Antibody Fv designs against a Methanosarcina zinc-binding protein

The surface covered on this Methanosarcina zinc-binding protein comprised helices, strands and their connecting loops, with both charged and hydrophobic side chains. All structures and binding effects were computed by a model, and none was measured.

Target: MPESKSSSSDGTVLIFPCAGATNLGQLSTRLGIEMENRGLGTFKCTSGIGSQRSDFLIAAARCDKIIAIDGCDFNCSMKMLRRAGFEADRHIILTRELGMKLNRELNVPDTLLSESIEKLADKL

Starting Fv: VH: QVHLVQSGSELKKPGASVKVSCKASGYSFKDLVIKWVRQAPGQGLEWMGWIEVGDGEPAYAQGFTGRFVFSLDTSVDTAFLEISSLKTEDTGIYYCATPNRREDGIIIVPDGALSVWGRGTLVTVSS VL: QSVLTQPPSASGTPGQSVNISCSGSSSIILNGYVYWYQQLPGTAPKLLIYRAKNRASGVPDRFSGSKSDTSASLAISGLRSEDEADYYCATTTGEEYAMLFGGGTKLTVL

Folding the sequences together gives this model.
């Protein structure tokens, strides 16, 4: 049975996108949602870590794996996690992984999402 | 694989200053976070703080916001800990450490090397 | 003021199991990451366990960790003479820049 696998059903993998105000910041959110839809983890609000919400800190303290997705080298998601005393098990930096520059195209095309998933498949 | 090489032992008098170095290799220095830990003789480990190499931002634990300064020289991939106005209670071993890194821009895997440690630098402060 | 409490010493004989405890408030145990470090005489600390139960790479499976609301435990089964060392628990909390080390436990293998 699929639910008998120890995948995302026990909440053991958390995904924290930066959700920044750039093309790749917004793509980080879209990737987080798509990863959850595919059963690769649970998409979490990274600002809950940054604002030190206790329920988010508790979730991070109890999970088995943390995946951080940053649009660029500013590393906002990773920095929020690190300041709260957590480390990501996987850290994806989209400018580096996709070879793309930042811009203010905030509406992420479905084709960019699809291509990004394919390029990142081995890293998920 | 990140490697950290620390400077040798220091013998100082109270009131002097000391600067401990921590040279990194095996990874892009700008992507490291260098953490500092103190161990007094016969005592346990004590957290001092860290510095993020990419923007030079130090963070100090409570009790280390005065005489202790973290700094960098990115031209030689080296982090420094400077202690001013040395006191005898500053005697101890000072470690630098960093989480293990695999590559820039891809998954950081903390699977057994969340911290890579230098060998430690013994600082002895005696009159 | 947060504190992690470890017994100052522990002992066992080769082949036995030993547990080393680490006690604190729920805010630093249950709601934080718990780490275990081994320090052999004259060496830098070595990470054994992260997030209370995960072994670091290269650490034998006879080392294991667990936690409850106010306590964490490092278990060493099949005790060997090379396990004689100081063992430190540590936590990170949700408070910015907060990290604590326990006082350490000296393990003697008789």
């Amino acid at each position: 049975m699929p639910e008998s696998k120890s995948s995302s059903s026990d909440g053991t993998v958390l995904i924290f996108p930066c959700a920044g105000a750039t093309n790749l910041g917004q793509l980080s959110t879209r990737l987080g949602i798509e990863m959850e839809n595919r059963g690769l983890g649970t998409f979490k609000c990274t600002s809950g870590i940054g604002s030190q919400r206790s329920d988010f800190l508790i979730a991070a303290a109890r999970c088995d794996k943390i995946i951080a997705i940053d649009g660029c080298d500013f590393n906002c998601s990773m920095k929020m996690l690190r300041r709260a005393g957590f480390e990501a098990d996987r850290h994806i930096i989209l400018t580096r992984e996709l070879g793309m520059k930042l811009n203010r195209e905030l509406n992420v095309p479905d084709t960019l999402l699809s291509e990004s998933i394919e390029k990142l498949a081995d890293k998920l | 694989q990140v490697h950290l090489v620390q400077s040798g032992s220091e013998l100082k008098k109270p009131g002097a200053s000391v600067k401990v170095s921590c040279k990194a290799s095996g990874y892009s220095f700008k992507d490291l976070v260098i953490k500092w830990v103190r161990q007094a003789p016969g005592q346990g480990l004590e957290w001092m703080g860290w510095i993020e190499v990419g923007d030079g931002e130090p963070a100090y634990a409570q009790g280390f916001t005065g005489r202790f300064v973290f700094s960098l020289d990115t031209s030689v991939d080296t982090a420094f800990l400077e202690i001013s106005s040395l006191k005898t209670e500053d005697t101890g071993i000072y470690y630098c450490a960093t989480p293990n890194r695999r590559e820039d821009g891809i998954i950081i895997v903390p699977d057994g090397a969340l911290s890579v440690w230098g060998r430690g630098t013994l600082v002895t402060v005696s009159s | 003021q947060s504190v992690l409490t470890q017994p100052p010493s522990a002992s066992g004989t080769p082949g036995q199991s030993v547990n080393i405890s680490c006690s604190g408030s729920s805010s630093i145990i249950l709601n934080g990451y718990v780490y275990w470090y081994q320090q052999l005489p004259g060496t830098a600390p070595k990470l054994l366990i992260y997030r209370a139960k995960n072994r670091a790479s290269g650490v034998p499976d006879r080392f294991s960790g667990s936690k409850s609301d106010t306590s964490a435990s490092l278990a060493i089964s099949g005790l060997r003479s090379e396990d004689e060392a100081d063992y430190y628990c540590a936590t990170t909390t949700g408070e910015e820049y907060a990290m604590l080390f326990g006082g350490g436990t000296k393990l003697t293998v008789l």

Numbering is sequential along each chain. Binder residues are marked HC (heavy chain) or LC (light chain), and unmarked residues belong to the target. Each design was built on and compared with the reference, the best design up to that point. The first reference was the starting Fv, which the model could not place confidently.

Design 1 carried LC Asn31Gly in CDR-L1, where no contacts could yet be assigned. It underperformed in silico and was dropped. Its placement also remained uncertain, leaving no structural explanation.

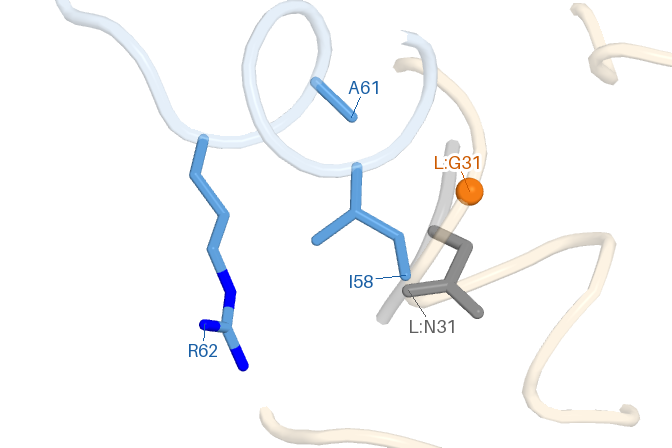
LC Asn31Gly with Ile58, Ala61 and Arg62; close-ups show the old side chain in gray, the new one in orange and target residues in blue. Here and below, any dashes link polar atoms that lie close in one sampled model; the text counts only contacts that most of the models share.

Design 2 combined HC Asp104Ser + LC Arg51Glu + LC Glu96Met, altering charged CDR residues with no known partners. The set was predicted to be deleterious and was discarded. There was still no reliable binding mode to interpret.

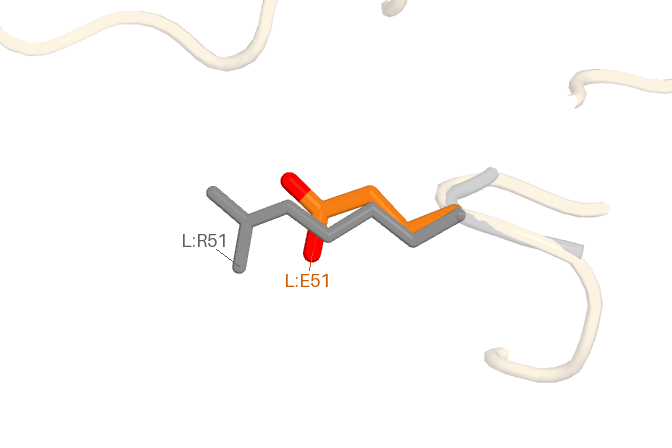
LC Arg51Glu, with the old binder overlaid on the new pose and no target residue close enough to draw.

In design 3, HC Pro99Asn replaced a CDR-H3 proline, likewise without assignable contacts. It outperformed the starting Fv in silico and became the reference. The Fv now had a definite placement, although HC Asn99 made no consistent contact. Removing the proline ring may have freed the loop to adopt a suitable shape.

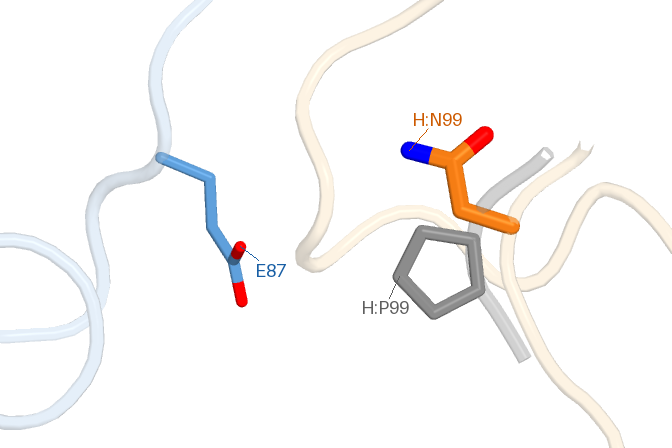
HC Pro99Asn with Glu87.

Design 4 introduced HC Pro110Asn, at a CDR-H3 position that grazed Ala88 and Asp89. This was predicted to be beneficial and was kept. HC Asn110 hydrogen-bonded to the Ala88 backbone and paired main chain to main chain with Asp89. Proline lacks a backbone NH, so the substitution probably helped the loop pair with the target.

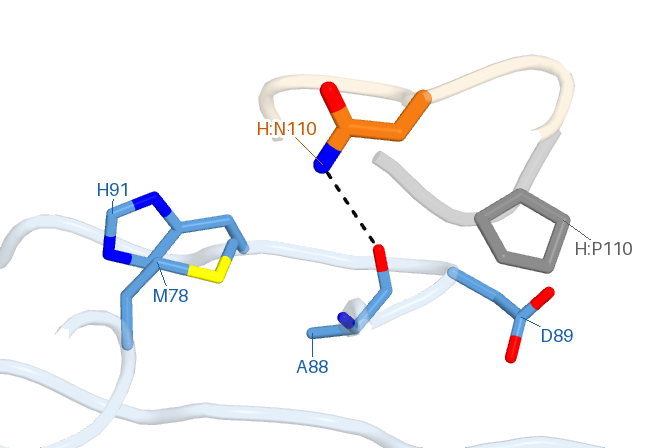
HC Pro110Asn with Met78, Ala88, Asp89 and His91, the old binder overlaid on the new pose.

Design 5 paired HC Ile106Gly + LC Asn31Gly. HC Ile106 had rested against Glu97, Lys119 and Leu120, and LC Asn31 against Ile58. The pair outperformed the reference in silico, and both were carried forward. The HC Gly106 backbone hydrogen-bonded to Glu97 and the Ile93 main chain, while LC Gly31 only brushed the region around Ile58. Salt bridges appeared from HC Arg101 to Glu87 and from HC Glu103 to Arg96, though HC Arg102 came near the like-charged Arg90 and LC Arg51 lost its bond to the Cys63 backbone. Glycine may have let CDR-H3 approach the target strand, but neither substitution could be credited separately.

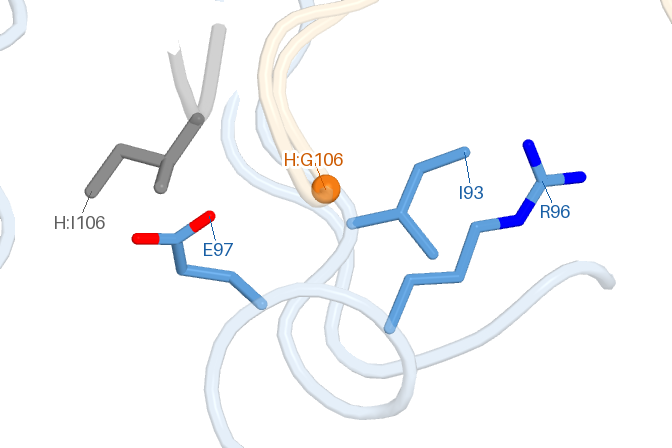
HC Ile106Gly with Ile93, Arg96 and Glu97, the old binder overlaid on the new pose.

Design 6 comprised HC Glu52Arg + LC Arg51Lys + LC Glu95Asp. HC Glu52 had lightly touched Lys79 and Arg82, and LC Glu95 had no regular partner. LC Arg51 had bonded to the Asp64 and Glu87 backbones and formed a salt bridge with Asp89. The combination was predicted to be strongly deleterious and was rejected. The model could no longer place the Fv reliably. Plausible causes were an arginine facing basic residues and a lysine unable to reproduce the guanidinium group's hydrogen bonds.

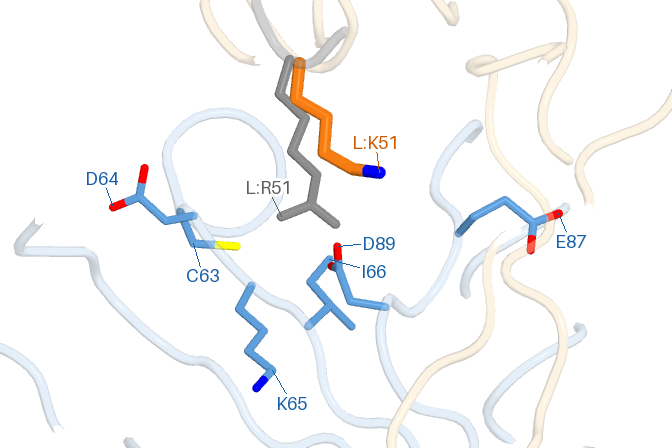
LC Arg51Lys with Asp64, Glu87, Asp89 and neighbors, the variant overlaid on the earlier pose.

Design 7 made LC Tyr33Trp in CDR-L1, where tyrosine bonded to the Ala60 backbone and lay against Ala61 and Phe86. Tryptophan was predicted to be beneficial and entered the reference. Its packing extended to Ile66 and Glu87, although LC Arg51 lost its bond to the Glu87 backbone. The larger ring probably filled this mostly hydrophobic patch better.

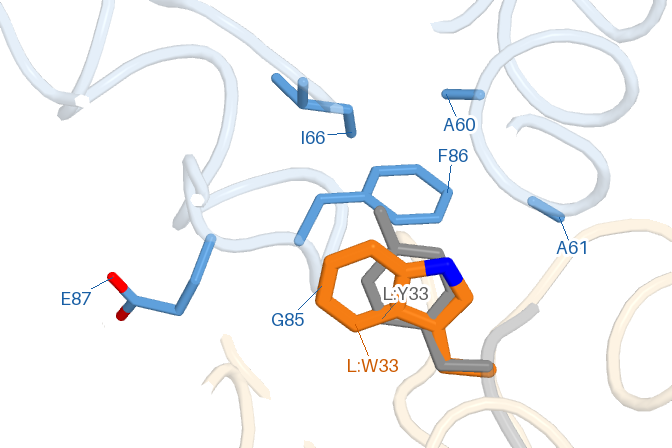
LC Tyr33Trp with Ala60, Ala61, Ile66, Gly85, Phe86 and Glu87.

Design 8 used HC Glu52Asp to shorten a CDR-H2 side chain that by then formed salt bridges with Lys79 and Arg82. It underperformed in silico, so glutamate stayed. Aspartate made only marginal contact with either partner, and LC Tyr97 stopped packing on Arg83. The same charge apparently needed the extra methylene to reach.

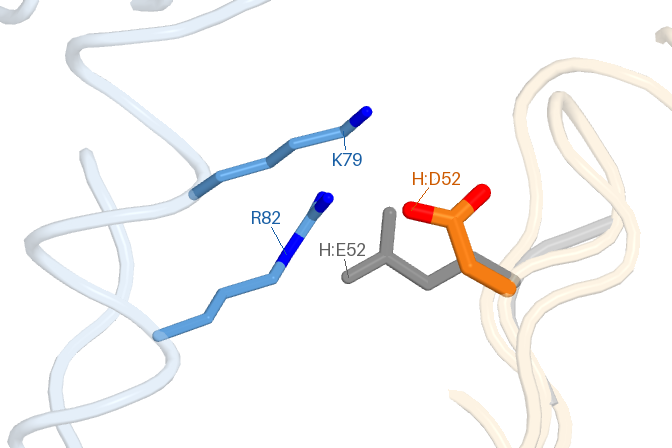
HC Glu52Asp with Lys79 and Arg82.

Design 9 restored a proline through HC Asn99Pro, where asparagine just reached Glu87. The reversion was predicted to be deleterious and was not kept. Proline touched Glu87 just as lightly, so contacts did not explain the result. As in design 3, an effect on loop shape seemed likely.

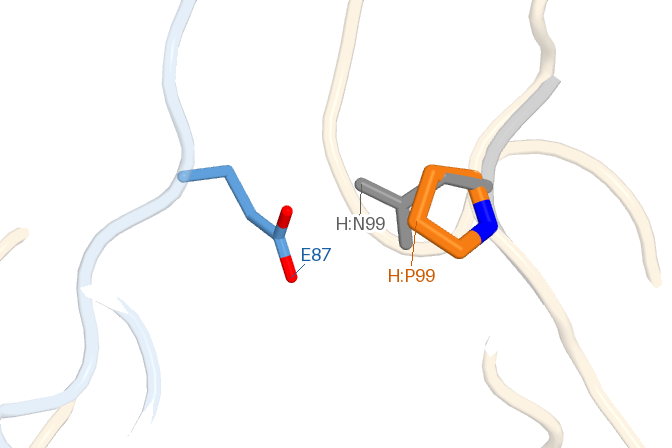
HC Asn99Pro with Glu87.

In design 10, HC Val109Ala trimmed a CDR-H3 side chain that leaned on Arg90. It underperformed in silico by a wide margin, and valine was retained. Alanine only skimmed Asp89 and Arg90, and HC Asp104 lost its packing and salt bridge with Lys123. The branched side chain may have braced the whole loop against the target.

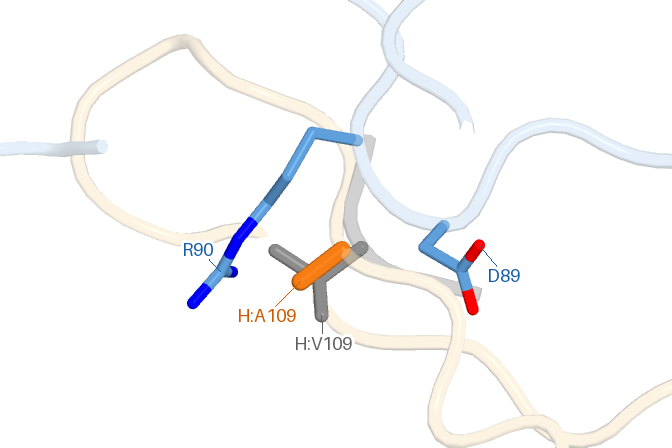
HC Val109Ala with Asp89 and Arg90.

Design 11 carried LC Tyr97Glu in CDR-L3, where tyrosine packed against and hydrogen-bonded to Arg83. This was predicted to be strongly deleterious and was dropped. Glutamate still touched Arg83 but formed no hydrogen bond or salt bridge, and a regained bond from HC Asn110 to the Ala88 backbone did not compensate. A broad aromatic face seemed to suit this arginine better than an opposite charge.

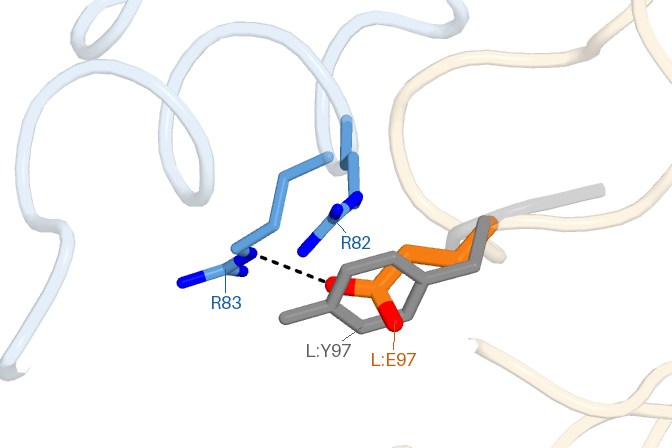
LC Tyr97Glu with Arg82 and Arg83.

Design 12 joined HC Gly106Leu + LC Tyr97Ile, at the positions bonded to Ile93 and Glu97 and to Arg83, respectively. It greatly underperformed the reference in silico and was discarded. HC Leu106 packed on Glu97 and Lys123 without the backbone bonds, and LC Ile97 had no lasting contact. HC Asn110 again bonded to Ala88, but contacts from HC Glu103 to Arg96, HC Asp104 to Lys123 and HC Ile107 to Leu120 were lost. Leucine crowding the loop, loss of the aromatic ring, or both could have been responsible.

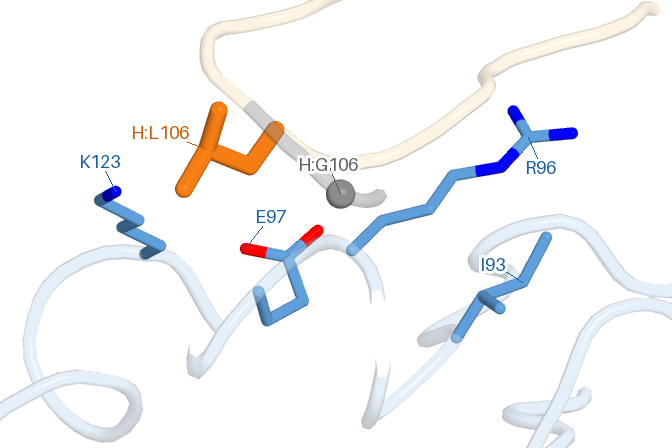
HC Gly106Leu with Ile93, Arg96, Glu97 and Lys123.

Design 13 combined HC Arg101Leu + HC Val109Ile + HC Ala113Pro, all in CDR-H3. HC Arg101 had bridged to Glu87 while lying near the like-charged Arg82, HC Val109 had packed on Arg90, and HC Ala113 had no steady partner. The set outperformed the reference in silico and replaced it. HC Ile109 kept the Arg90 packing, HC Leu101 and HC Pro113 made no consistent contact, and the salt bridge from HC Glu103 to Arg96 disappeared. Less repulsion, fuller packing or a stiffer loop might each have contributed.

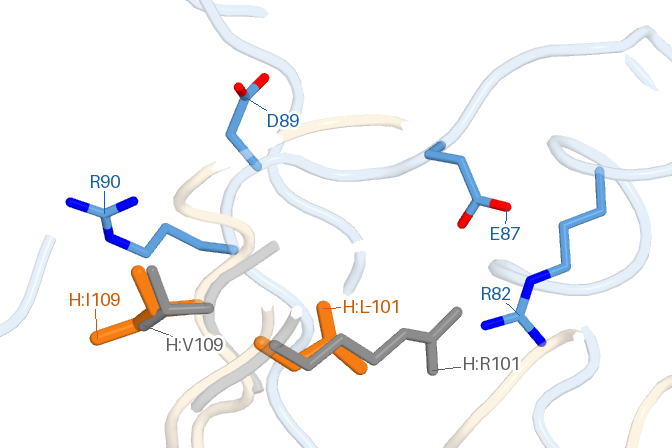
HC Val109Ile and HC Arg101Leu with Arg82, Glu87, Asp89 and Arg90.

Design 14 introduced LC Ala98Ser at a CDR-L3 position without regular target contact. It was predicted to be neutral, and the reference stood. Serine also found no partner, which probably explained the tolerance. Elsewhere, the LC Gly94 backbone bonded to Gln52 and HC Asn110 lost its packing on Asp89.

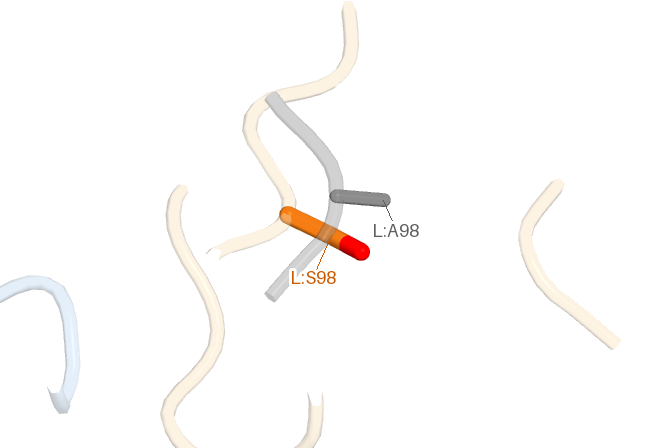
LC Ala98Ser, with no target residue close enough to draw.

Design 15 paired LC Asn54Lys + LC Glu96Asn, in CDR-L2 and CDR-L3, where neither original residue engaged the target. It matched the reference in silico and was not adopted. LC Lys54 packed on Asp64, forming a salt bridge and a hydrogen bond to its backbone, while LC Asn96 remained unpaired. The loss of a salt bridge from HC Glu57 to Lys79 may have offset the gain.

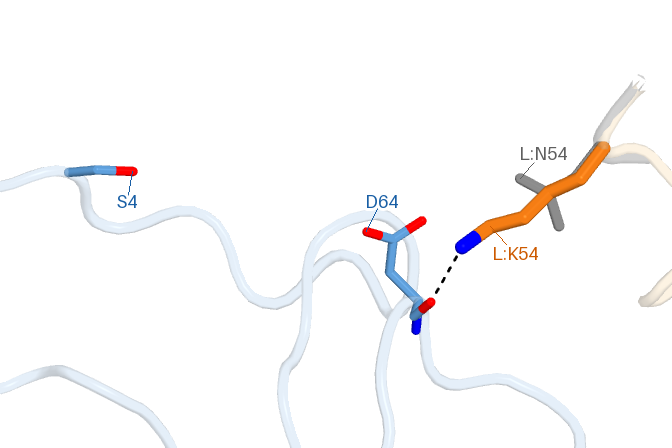
LC Asn54Lys with Ser4 and Asp64.

Design 16 took LC Glu96Asn alone, replacing the unengaged glutamate. The prediction was neutral, so the reference was unchanged. Asparagine made no steady contact either, suggesting that this charge mattered little. LC Gly94 bonded to Gln52, while the contacts from HC Glu57 to Lys79 and the HC Asn110 packing on Asp89 were lost.

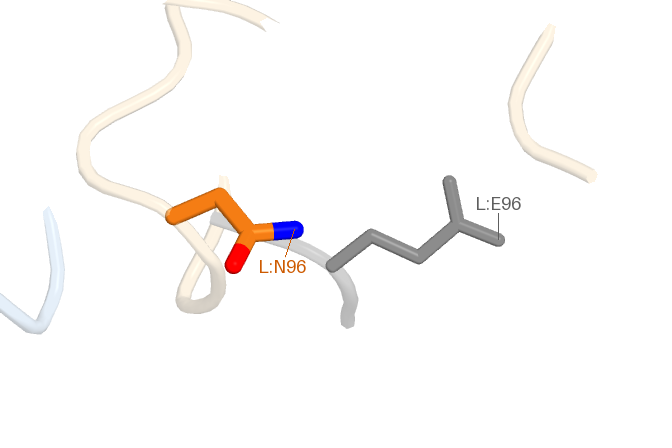
LC Glu96Asn, with the old binder overlaid on the new pose and no target residue close enough to draw.

Design 17 took LC Asn54Lys alone, replacing the unengaged asparagine. It performed on a par with the reference in silico and was not kept. Lysine made the same Asp64 contacts as in design 15, and HC Glu57 again lost Lys79. A probably exposed salt bridge brought no net predicted benefit.

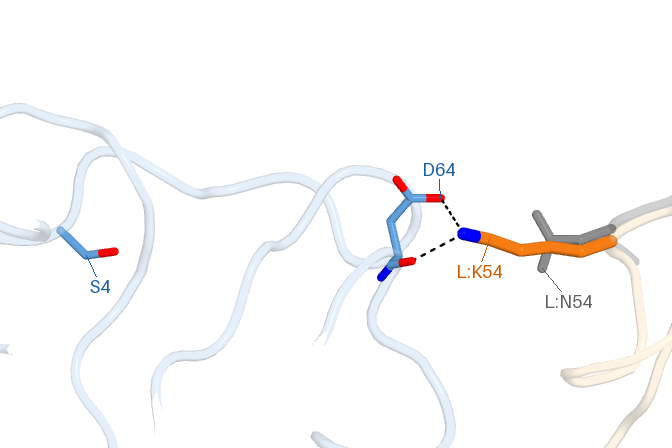
LC Asn54Lys with Ser4 and Asp64.

Design 13 was the best overall, far outperforming the starting Fv in silico with a confidently modelled interface. It carried HC Pro99Asn + HC Arg101Leu + HC Ile106Gly + HC Val109Ile + HC Pro110Asn + HC Ala113Pro + LC Asn31Gly + LC Tyr33Trp.

Final Fv: VH: QVHLVQSGSELKKPGASVKVSCKASGYSFKDLVIKWVRQAPGQGLEWMGWIEVGDGEPAYAQGFTGRFVFSLDTSVDTAFLEISSLKTEDTGIYYCATNNLREDGGIIINDGPLSVWGRGTLVTVSS VL: QSVLTQPPSASGTPGQSVNISCSGSSSIILGGWVYWYQQLPGTAPKLLIYRAKNRASGVPDRFSGSKSDTSASLAISGLRSEDEADYYCATTTGEEYAMLFGGGTKLTVL

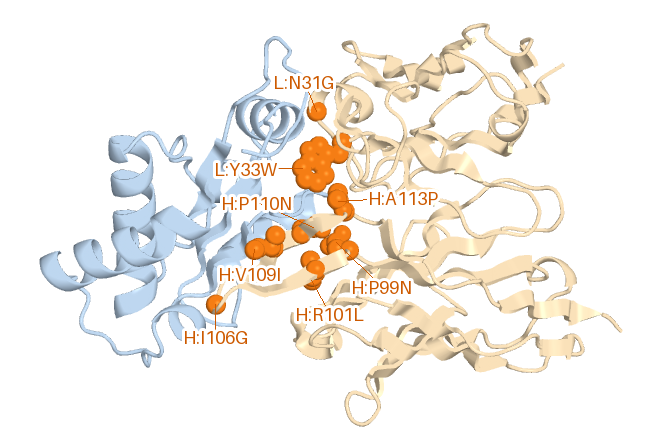
The final complex, with the target in pale blue, the binder in pale orange and side chains that differ from the start as orange spheres.

Overall, the predictions favored a CDR-H3 that paired its backbone with the target's, through HC Gly106 to Ile93, HC Ile108 to His91 and HC Asn110 to Asp89. Branched hydrophobic side chains supported this pairing, with HC Ile109 on Arg90 and HC Ile107 on Arg90, Ile92, Leu120 and Lys123. Aromatics were preferred at LC Trp33, over Ala61, Ile66 and Phe86, and at LC Tyr97, against Arg83. Lys79 and Arg82 suited an acid with the reach of HC Glu52. Further salt bridges, not tested individually, linked HC Asp55 and HC Glu57 to Lys79, HC Asp31 to Arg96, HC Asp104 to Lys123 and LC Arg51 to Asp89.

The predictions disfavored proline at HC 99 or HC 110, shorter side chains at HC 52 or HC 109, and glutamate at LC 97. Leucine at HC 106, isoleucine at LC 97, arginine at HC 52 and replacements of LC Arg51 were also suspect, but appeared only in combinations. The substitutions tried at LC 54, LC 96 and LC 98 offered no predicted gain.